Q: The target is a DUF2541 family protein from Flavobacteriales bacterium.
Target sequence: MKRQLLLSIVAFSLTMAKAQTMFHVSNVTITEKGETRKGTDVSAEVKGSEGDDRLVMFDQDGLRVKAQVRIRTHDSNRSSVKESAVYATFEIRLKVDGEDDRRTIQKVFYGEQERKTHISEKFTIKKGINVRVITVEFDGRLD
Starting binder, a minibinder: DDDEPSDEFDLQWRRTMLFMALLFSPDLDVSPEVRRRASRRFERFLDRAQRGLPTPYDIDDLDRDDEARRRIFRRIVRAAAAE

Structure prediction before any mutation:
């Protein structure tokens, strides 16, 4: 009982400090053999370390690109300088021709002005002797 | 459609959470600026390792055992403090 009350108080405190975090994807480009196609701006709520969000950035002509994001936030006022950091893990998945490939990316957002990133990942898809090299690029922003 | 996280996604998340736990431990006495630099060095290390580029540490040591992971952590923090 006492341990349950203590865990509840700690959980309540962590929940109250937890803010809604939105992840915004913009300027999506898919480049293959020098030709570039534009994808979709998309946003989703990221539910901290326990939530996965799925952002479909491109879905045309049998090519699909989506992302999943997990975050962990640290905020501290232990010094005269406010310390804020967000650690994010992304998985970018590309599916085409019945095959898929994935890239896993780590980003650290430190301070409010560092909540933006640019991601550029190259995927190589092999089906038999056919090889497709596809570059996915986008901008990401945490709110 | 298949929305299951990959083993690699879970692995990178675990690596990140363990590093964060060490870096933000109340027992670690470093400035916020050193903590920021260490965070950036960790990000670069993981990015370079994924791309097959030279790294000063063996990425597999993050997963081998607690002592190997802590050794990398200490080297990253030491390098960040020396900037």
């Amino acid at each position: 009982m006492k341990r349950q009350l203590l865990l509840s108080i700690v959980a309540f405190s962590l929940t109250m400090a937890k803010a809604q975090t939105m992840f915004h994807v913009s300027n999506v480009t898919i480049t293959e053999k020098g030709e570039t196609r534009k994808g979709t701006d998309v946003s989703a709520e990221v539910k901290g370390s326990e939530g996965d969000d799925r952002l479909v950035m491109f879905d045309q002509d049998g090519l699909r690109v989506k992302a999943q994001v997990r975050i962990r936030t640290h905020d501290s006022n232990r010094s005269s300088v406010k310390e804020s950091a967000v650690y994010a893990t992304f998985e970018i998945r590309l599916k085409v021709d019945g095959e898929d490939d994935r890239r896993t990316i780590q980003k650290v957002f430190y301070g409010e002005q560092e909540r933006k990133t640019h991601i550029s990942e190259k995927f190589t898809i092999k089906k038999g002797i056919n090889v497709r090299v596809i570059t996915v690029e986008f901008d990401g922003r945490l709110d | 459609d298949d929305d299951e996280p990959s083993d690699e996604f879970d692995l990178q998340w675990r690596r990140t959470m363990l590093f964060m736990a060490l870096l933000f431990s109340p027992d670690l006495d470093v400035s916020p600026e050193v903590r920021r630099r260490a965070s950036r060095r960790f990000e670069r290390f993981l990015d370079r390792a994924q791309r097959g580029l030279p790294t000063p540490y063996d990425i597999d040591d993050l997963d081998r055992d607690d002592e190997a992971r802590r050794r990398i952590f200490r080297r990253i923090v030491r390098a960040a403090a020396a900037e």
All structures and binding effects discussed here are computed predictions, not measurements. The first candidate carries p.Leu23Glu/p.Gln50His. On the binder's helix 1, Leu23 only grazes the target's Tyr87; on helix 2, the Gln50 side chain hydrogen-bonds to the backbone of the target's Thr104 and packs against it. Does p.Leu23Glu/p.Gln50His make this binder a weaker binder of the target?

A: Yes, much weaker, by prediction, so the starting design remains the running best. The model gives no trustworthy placement for either new side chain, so contacts can't explain the drop. Swapping a greasy leucine for a charged glutamate is a plausible cause, but the mutations aren't separated.

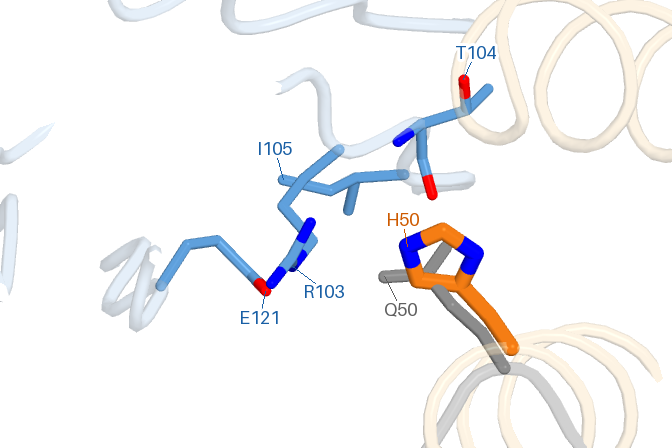
p.Gln50His laid onto the earlier design's pose, near the target's Arg103, Thr104, Ile105 and Glu121 (old side chain gray, new one orange, target residues blue). Only one of the repeated predictions is pictured each time, with dashes for its possible hydrogen bonds; some don't hold up in repeat predictions, and the text doesn't count them.

Q: Next is p.Asp47Phe/p.Gln50Ser, both on helix 2. Asp47 sits near the target's Glu121, negative beside negative, and Gln50 holds Thr104 as before. After p.Asp47Phe/p.Gln50Ser, how well does this binder bind?

A: Probably better than before, and both mutations are carried forward. Phe47 and Ser50 touch Glu121 and Thr104 only lightly. The binder's unchanged Arg51, though, now packs on the target's Arg103 and hydrogen-bonds through its side chain to Thr104's backbone. Removing the negative charge facing Glu121 probably helps.

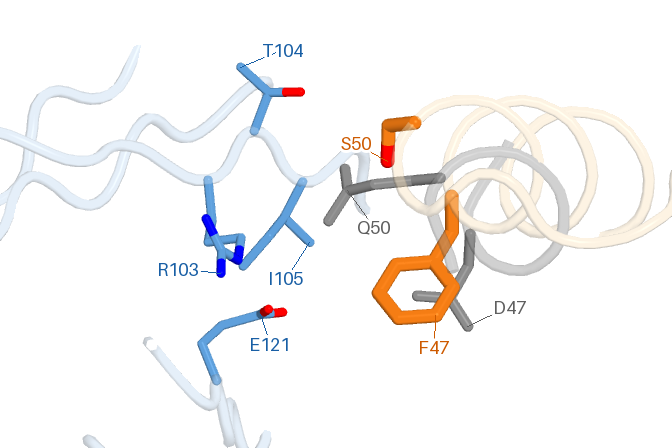
p.Asp47Phe/p.Gln50Ser near the target's Arg103, Thr104, Ile105 and Glu121.

Q: Now p.Glu8Asp/p.Phe9Ile, at the start of helix 1. Glu8 packs on the target's Thr104, while Phe9 covers Gln68, Val69, Arg70, Thr89, Phe90 and Glu91. What consequence does p.Glu8Asp/p.Phe9Ile have for the binding of the binder to the target?

A: Binding is predicted to become weaker, and the running best stays. Asp8 just brushes Arg102 and Thr104, and Ile9 keeps only Gln68, Thr89 and Glu91. The binder's first loop also loses contacts with the target's Arg54, Arg93 and Arg102. That loosening may explain the drop, but the blame can't be divided.

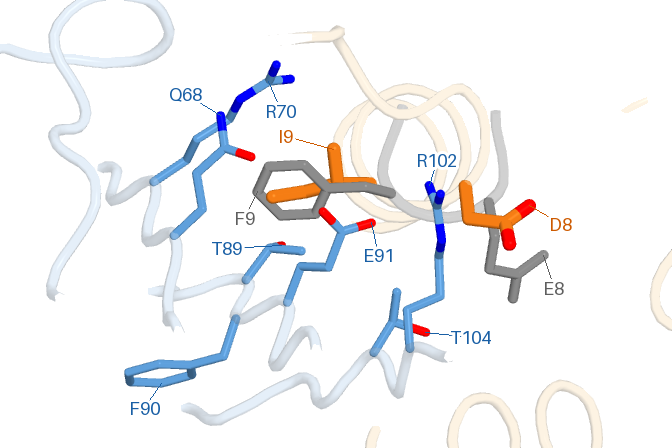
p.Glu8Asp/p.Phe9Ile near the target's Gln68, Arg70, Thr89, Phe90, Glu91, Arg102 and Thr104.

Q: The next candidate has p.Met17Asp/p.Arg36Leu. Met17, on helix 1, packs on the target's Arg72; Arg36, on helix 2, packs on Tyr110 and pairs with Glu114. Should p.Met17Asp/p.Arg36Leu be considered a gain-of-binding variant?

A: No, binding is predicted to be neutral, and neither mutation is kept. Asp17 forms a salt bridge with Arg72 and a hydrogen bond with Tyr87, while Leu36 still packs on Tyr110 but gives up Glu114. One salt bridge gained and one lost may roughly cancel.

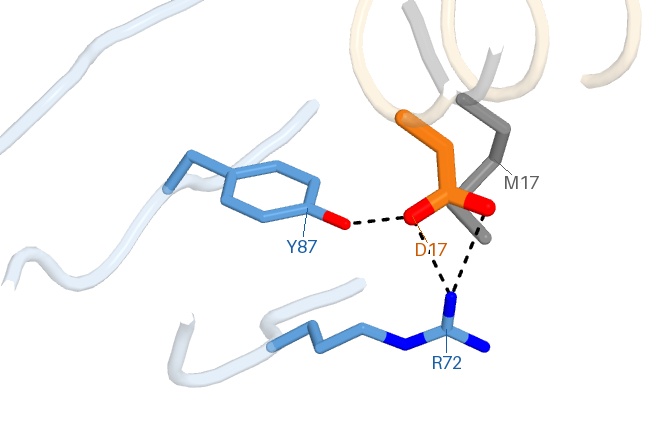
p.Met17Asp near the target's Arg72 and Tyr87.

Q: p.Asp1Arg/p.Phe9Ile pairs a loop mutation with one on helix 1. Asp1 only skims the target's Arg93; Phe9 has the broad contacts already described. Does p.Asp1Arg/p.Phe9Ile make this binder a weaker binder of the target?

A: Yes, much weaker in the predictions; the running best stands. The Arg1 side chain hydrogen-bonds to Gly98's backbone, but the binder's Asp2 loses its salt bridge with the target's Lys95. Ile9 keeps Gln68, Arg70 and Glu91. A positive charge entering a region rich in arginine and lysine is a likely problem, though Ile9 may contribute.

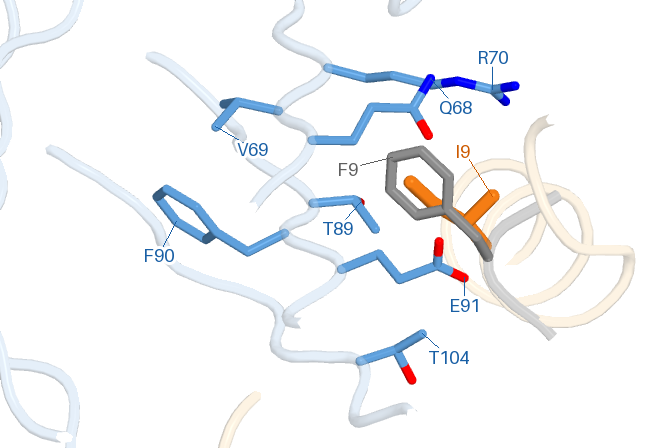
p.Phe9Ile near the target's Gln68, Val69, Arg70, Thr89, Phe90, Glu91 and Thr104.

Q: Consider p.Asp3Trp/p.Ser50His. In the loop, Asp3 forms salt bridges with the target's Arg54 and Lys66; on helix 2, Ser50 lightly touches Thr104. After p.Asp3Trp/p.Ser50His, how well does this binder bind?

A: Probably less well than before, so neither mutation is adopted. Trp3 packs on Arg54, Leu55, Lys66 and Ala67, and the His50 side chain hydrogen-bonds to Thr104's backbone. These added contacts don't rescue the prediction. Trp3 brings bulk but no negative charge for its basic neighbors, which may be the cost.

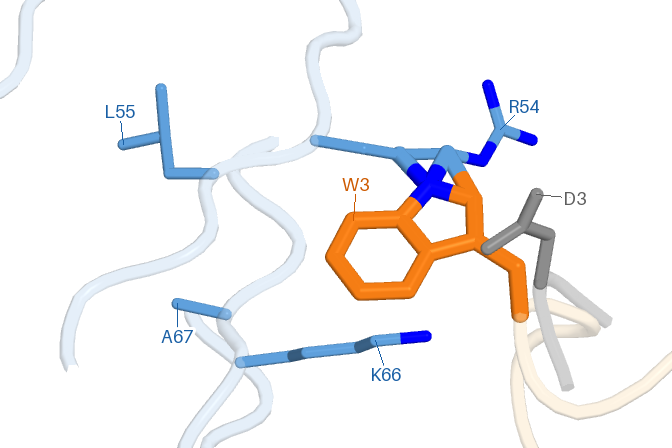
p.Asp3Trp near the target's Arg54, Leu55, Lys66 and Ala67.

Q: Then p.Asp2Glu/p.Glu43Ala. The loop's Asp2 pairs with the target's Arg64 and Lys95. On helix 2, Glu43 forms a salt bridge with Lys107, and its side chain hydrogen-bonds to Val108's backbone. What consequence does p.Asp2Glu/p.Glu43Ala have for the binding of the binder to the target?

A: Binding is predicted to become much weaker, and the running best is unchanged. Glu2 keeps Lys95 but loses Arg64. Ala43 barely reaches Gln106, since its small, uncharged side chain can't replace glutamate's salt bridge or hydrogen bond. That is the larger visible loss, though not proof of the cause.

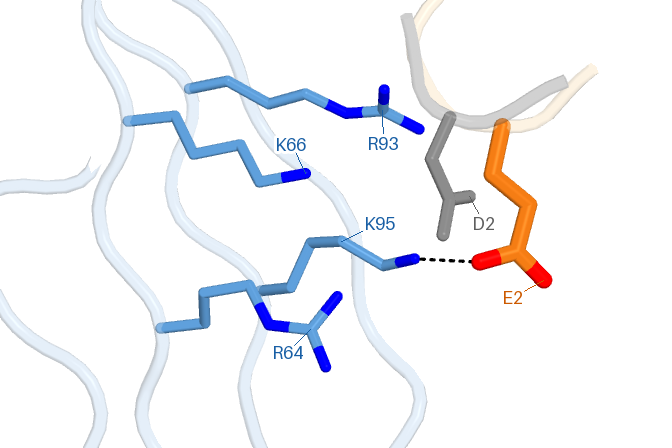
p.Asp2Glu near the target's Arg64, Lys66, Arg93 and Lys95.

Q: On helix 2, p.Phe47Leu/p.Arg51Leu comes next. Phe47 lightly touches the target's Glu121; Arg51 forms a salt bridge with Glu121, packs on Arg103 and hydrogen-bonds to Thr104's backbone. Should p.Phe47Leu/p.Arg51Leu be considered a gain-of-binding variant?

A: No, it is predicted to lose binding, by a large margin, and is set aside. Neither leucine holds a steady contact with the target. Leucine has no charge for Glu121 and can't hydrogen-bond through its side chain, so losing Arg51 is the likelier fault.

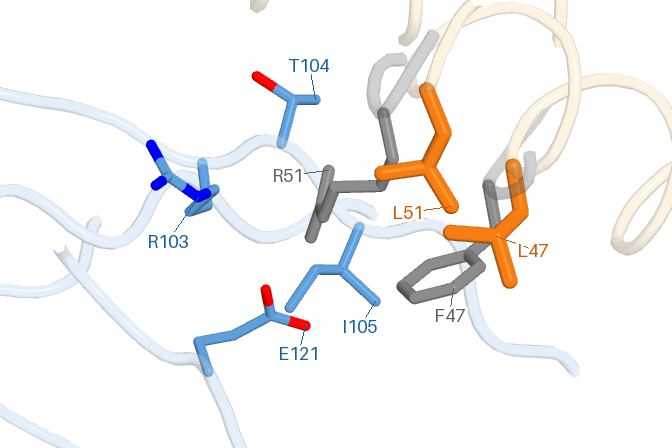
p.Phe47Leu/p.Arg51Leu near the target's Arg103, Thr104, Ile105 and Glu121.

Q: p.Glu4His/p.Ser39Thr touches the loop and helix 2. Glu4 hydrogen-bonds through its backbone to the target's Arg102; Ser39 hydrogen-bonds to Tyr87 and packs on Val108. Does p.Glu4His/p.Ser39Thr make this binder a weaker binder of the target?

A: No, predicted binding is essentially unchanged, and the running best stays. His4 just grazes Arg54, and Thr39 keeps Val108 but not the Tyr87 hydrogen bond. Elsewhere, the binder's Trp13 gains packing on Tyr87 while Phe24 loses it, so small gains and losses may balance.

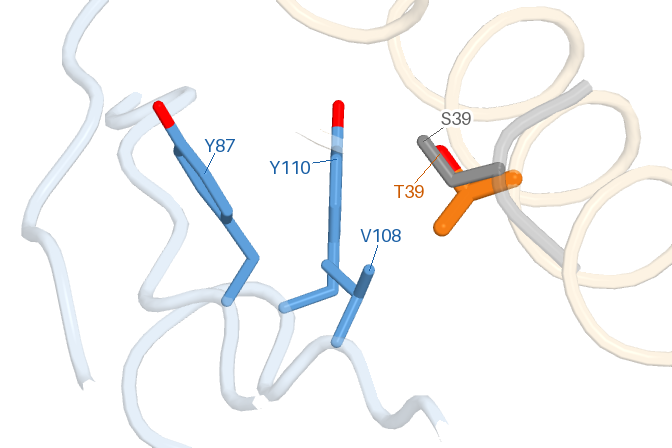
p.Ser39Thr near the target's Tyr87, Val108 and Tyr110.

Q: Now p.Asp2Ser/p.Met17Leu. Asp2 pairs with the target's Arg64 and Lys95, and Met17 packs on Arg72. After p.Asp2Ser/p.Met17Leu, how well does this binder bind?

A: Probably about as well as before, so nothing is carried forward. Ser2 makes no lasting contact, and Leu17 still packs on Arg72. The neighboring Asp1 picks up a salt bridge with Lys95, which may compensate for some of the lost charge.

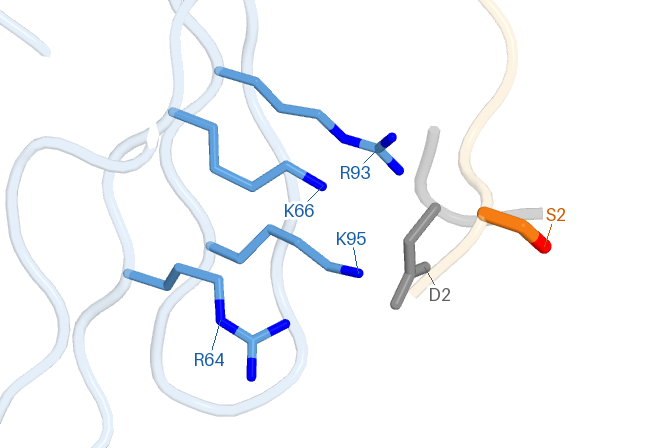
p.Asp2Ser near the target's Arg64, Lys66, Arg93 and Lys95.

Q: The next pair is p.Pro5Ile/p.Leu46Ser. The loop's Pro5 lightly touches the target's Arg54, Gln68, Arg70, Glu91 and Arg102; on helix 2, Leu46 packs on Gln106. What consequence does p.Pro5Ile/p.Leu46Ser have for the binding of the binder to the target?

A: Binding is predicted to become weaker, and the running best remains. Ile5 grazes only Gln68 and Arg70, while Ser46 still packs on Gln106. Glu4's backbone hydrogen bond to Arg102 disappears, but these modest changes only partly explain the result.

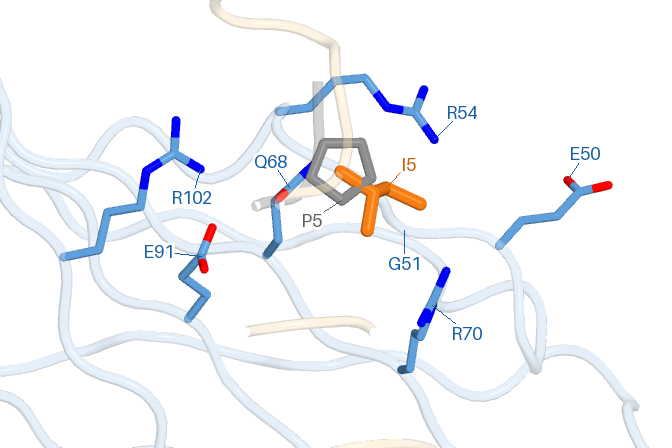
p.Pro5Ile near the target's Glu50, Gly51, Arg54, Gln68, Arg70, Glu91 and Arg102.

Q: p.Phe24Leu/p.Pro26Ile falls at the end of helix 1 and in the loop after it. Phe24 packs on the target's His74 and Tyr87; Pro26 brushes Arg78. Should p.Phe24Leu/p.Pro26Ile be considered a gain-of-binding variant?

A: No, binding is predicted to be neutral, and neither mutation is kept. Leu24 retains His74 but not Tyr87, and Ile26 touches Arg78 as lightly as proline did. Leucine is smaller than phenylalanine but still greasy, which may be enough here.

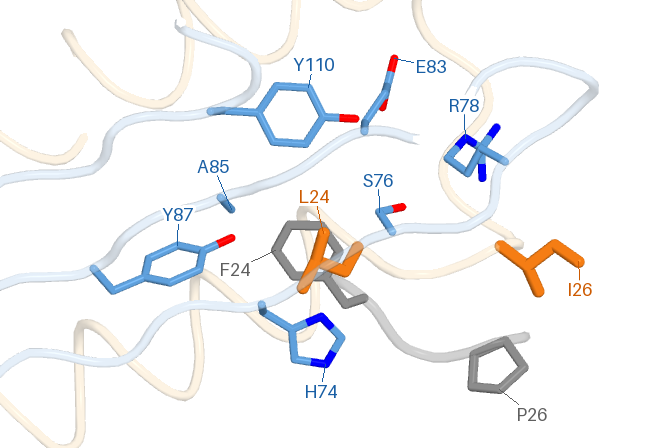
p.Phe24Leu/p.Pro26Ile near the target's His74, Ser76, Arg78, Glu83, Ala85, Tyr87 and Tyr110.

Q: p.Phe9Leu/p.Pro32Met returns to position 9. Phe9 still has its broad contacts; Pro32, on helix 2, packs on the target's Val81 and Glu83. Does p.Phe9Leu/p.Pro32Met make this binder a weaker binder of the target?

A: No, a stronger one, by prediction, and both mutations join the running best. Leu9 covers Gln68, Arg70, Thr89 and Glu91, fewer residues than Phe9 did. Met32 packs on Glu83 and Tyr110, where its long, greasy side chain may help. The two effects remain unseparated.

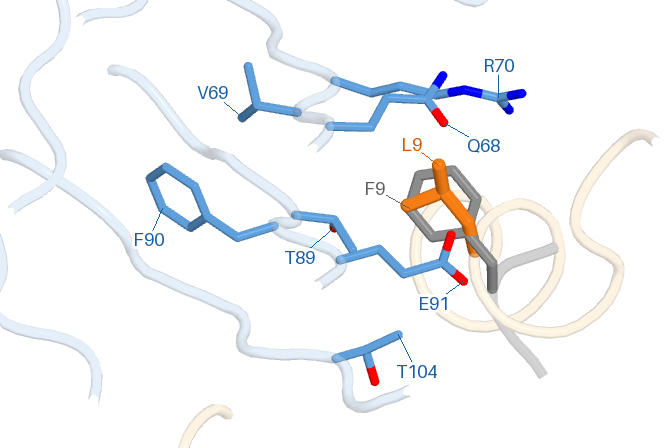
p.Phe9Leu near the target's Gln68, Val69, Arg70, Thr89, Phe90, Glu91 and Thr104.

Q: From there, p.Asp3Glu/p.Leu9Asn. Asp3 now only lightly touches the target's Arg54 and Lys66, and Leu9 packs as just described. After p.Asp3Glu/p.Leu9Asn, how well does this binder bind?

A: Probably far less well than before, so the running best stays. Asn9 hydrogen-bonds to Gln68, Arg70 and Glu91 but packs only on Glu91. Glu3 ends up near the target's Asp53, with like charges facing. Replacing a greasy side chain with a polar one probably costs packing that the hydrogen bonds don't repay.

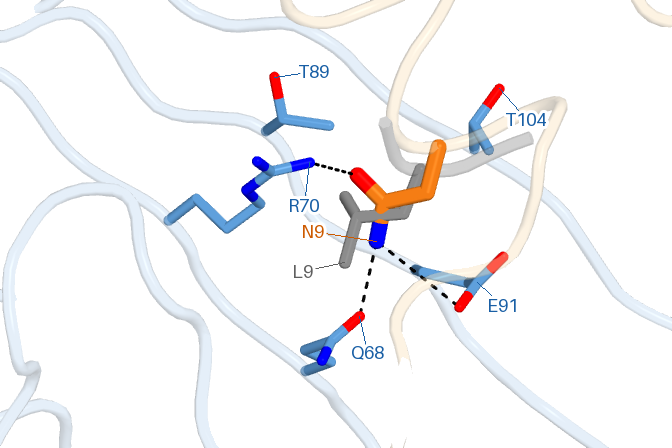
p.Leu9Asn near the target's Gln68, Arg70, Thr89, Glu91 and Thr104.

Q: p.Met17Arg/p.Arg35Ile follows. Met17 packs on the target's Arg72 and Tyr87; Arg35, on helix 2, packs on Val81 and hydrogen-bonds through its backbone to Tyr110. What consequence does p.Met17Arg/p.Arg35Ile have for the binding of the binder to the target?

A: Binding is predicted to become stronger, and both mutations are carried forward. Ile35 packs on Val81 and Tyr110, a good match of greasy surfaces. Arg17 packs on Arg72 despite the like charge, so Ile35 looks the likelier source of the gain, though no candidate tests it alone.

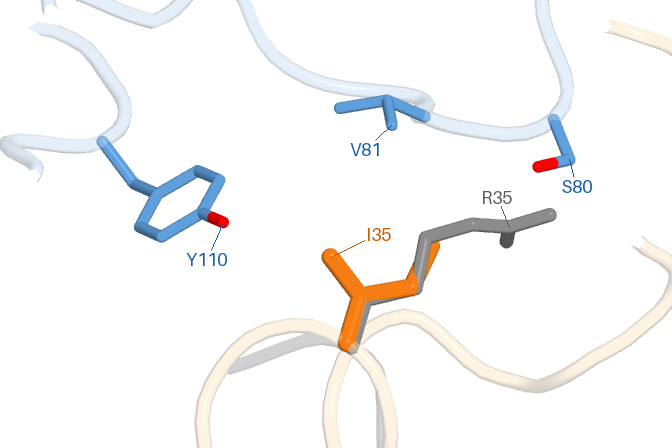
p.Arg35Ile near the target's Ser80, Val81 and Tyr110.

Q: p.Leu9Phe/p.Glu43Leu restores the original Phe9. Leu9 packs on the target's Gln68, Arg70, Thr89 and Glu91; Glu43 packs on Gln106 and Lys107 and hydrogen-bonds through its side chain to Val108's backbone. Should p.Leu9Phe/p.Glu43Leu be considered a gain-of-binding variant?

A: No, it is predicted to lose binding, by a large margin, and is not adopted. Phe9 regains Val69 and Phe90, and Leu43 packs on Gln106, Lys107 and Val108, so packing isn't what is missing. Leu43 can't make glutamate's hydrogen bond or offer a negative charge near Lys107, a likely part of the loss.

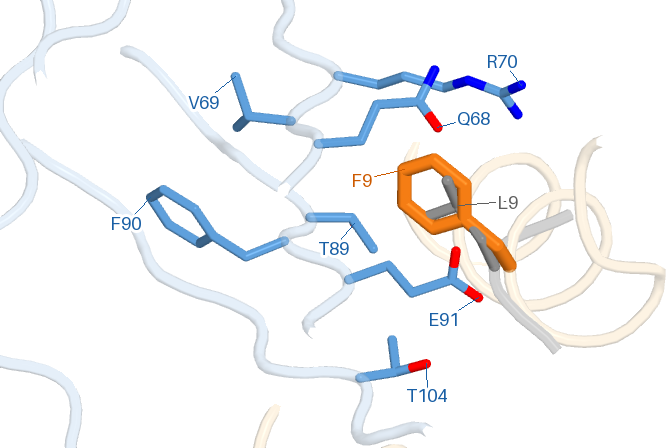
p.Leu9Phe near the target's Gln68, Val69, Arg70, Thr89, Phe90, Glu91 and Thr104.

Q: On helix 1, p.Asp10Lys/p.Leu23Ala. Asp10 forms a salt bridge with the target's Arg70; Leu23 lightly touches Ser80, Val81 and Tyr110. Does p.Asp10Lys/p.Leu23Ala make this binder a weaker binder of the target?

A: Yes, much weaker, by prediction, and the running best stands. Lys10 barely touches Arg70, and Ala23 only grazes Tyr87. Asp2 also loses its salt bridge with Arg64. Putting a positive charge opposite Arg70 probably hurts, though Ala23 may add to the loss.

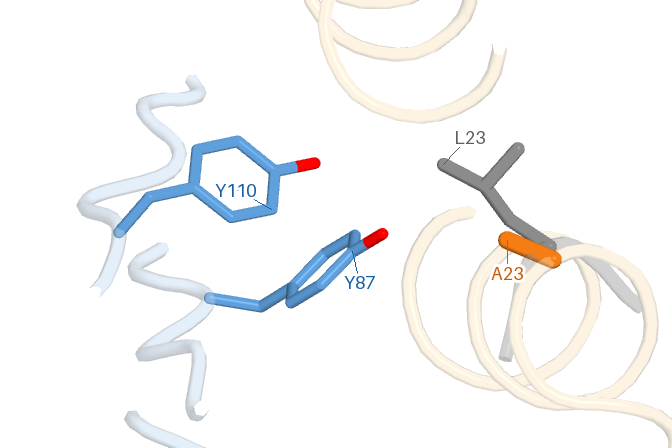
p.Leu23Ala near the target's Tyr87 and Tyr110.

Q: Which candidate is best overall?

A: The one that added p.Met17Arg/p.Arg35Ile, on top of p.Asp47Phe/p.Gln50Ser and p.Phe9Leu/p.Pro32Met. It is predicted to bind far better than the starting design.
Best design: DDDEPSDELDLQWRRTRLFMALLFSPDLDVSMEVIRRASRRFERFLFRASRGLPTPYDIDDLDRDDEARRRIFRRIVRAAAAE

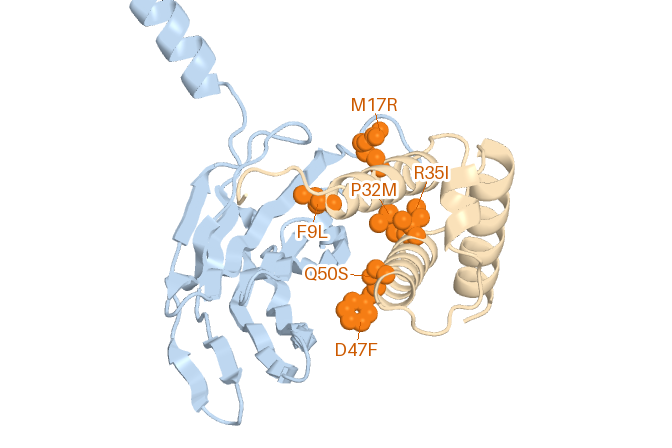
The whole final complex, with the target pale blue, the binder pale orange, and the side chains that differ from the start shown as orange spheres.

Q: What does this target want from a binder?

A: The predictions favor an acidic first loop, with Asp1 to Glu4 facing the target's Arg54, Arg64, Lys66, Arg93 and Lys95. Not every acid is essential: Ser2 and His4 appear in neutral candidates. Arg1 and Trp3 appear only in weaker ones.

On helix 1, position 9 favors leucine. Isoleucine and asparagine accompany losses, and phenylalanine serves the early designs but doesn't help when restored. Asp10 suits Arg70, and lysine there is best avoided. Position 17 tolerates varied side chains. Leu23 is worth keeping, since both candidates that change it fall sharply, though its light contacts don't explain why.

On helix 2, greasy Met32 and Ile35 suit Val81 and Tyr110. Glu43 should stay, because alanine and leucine both accompany large losses. Arg51 suits Glu121 and Thr104's backbone, while a negative charge at 47 is best kept away from Glu121. At 50, serine is favored over histidine. Most of these mutations were tried in pairs, so each lesson is a lead rather than a settled rule.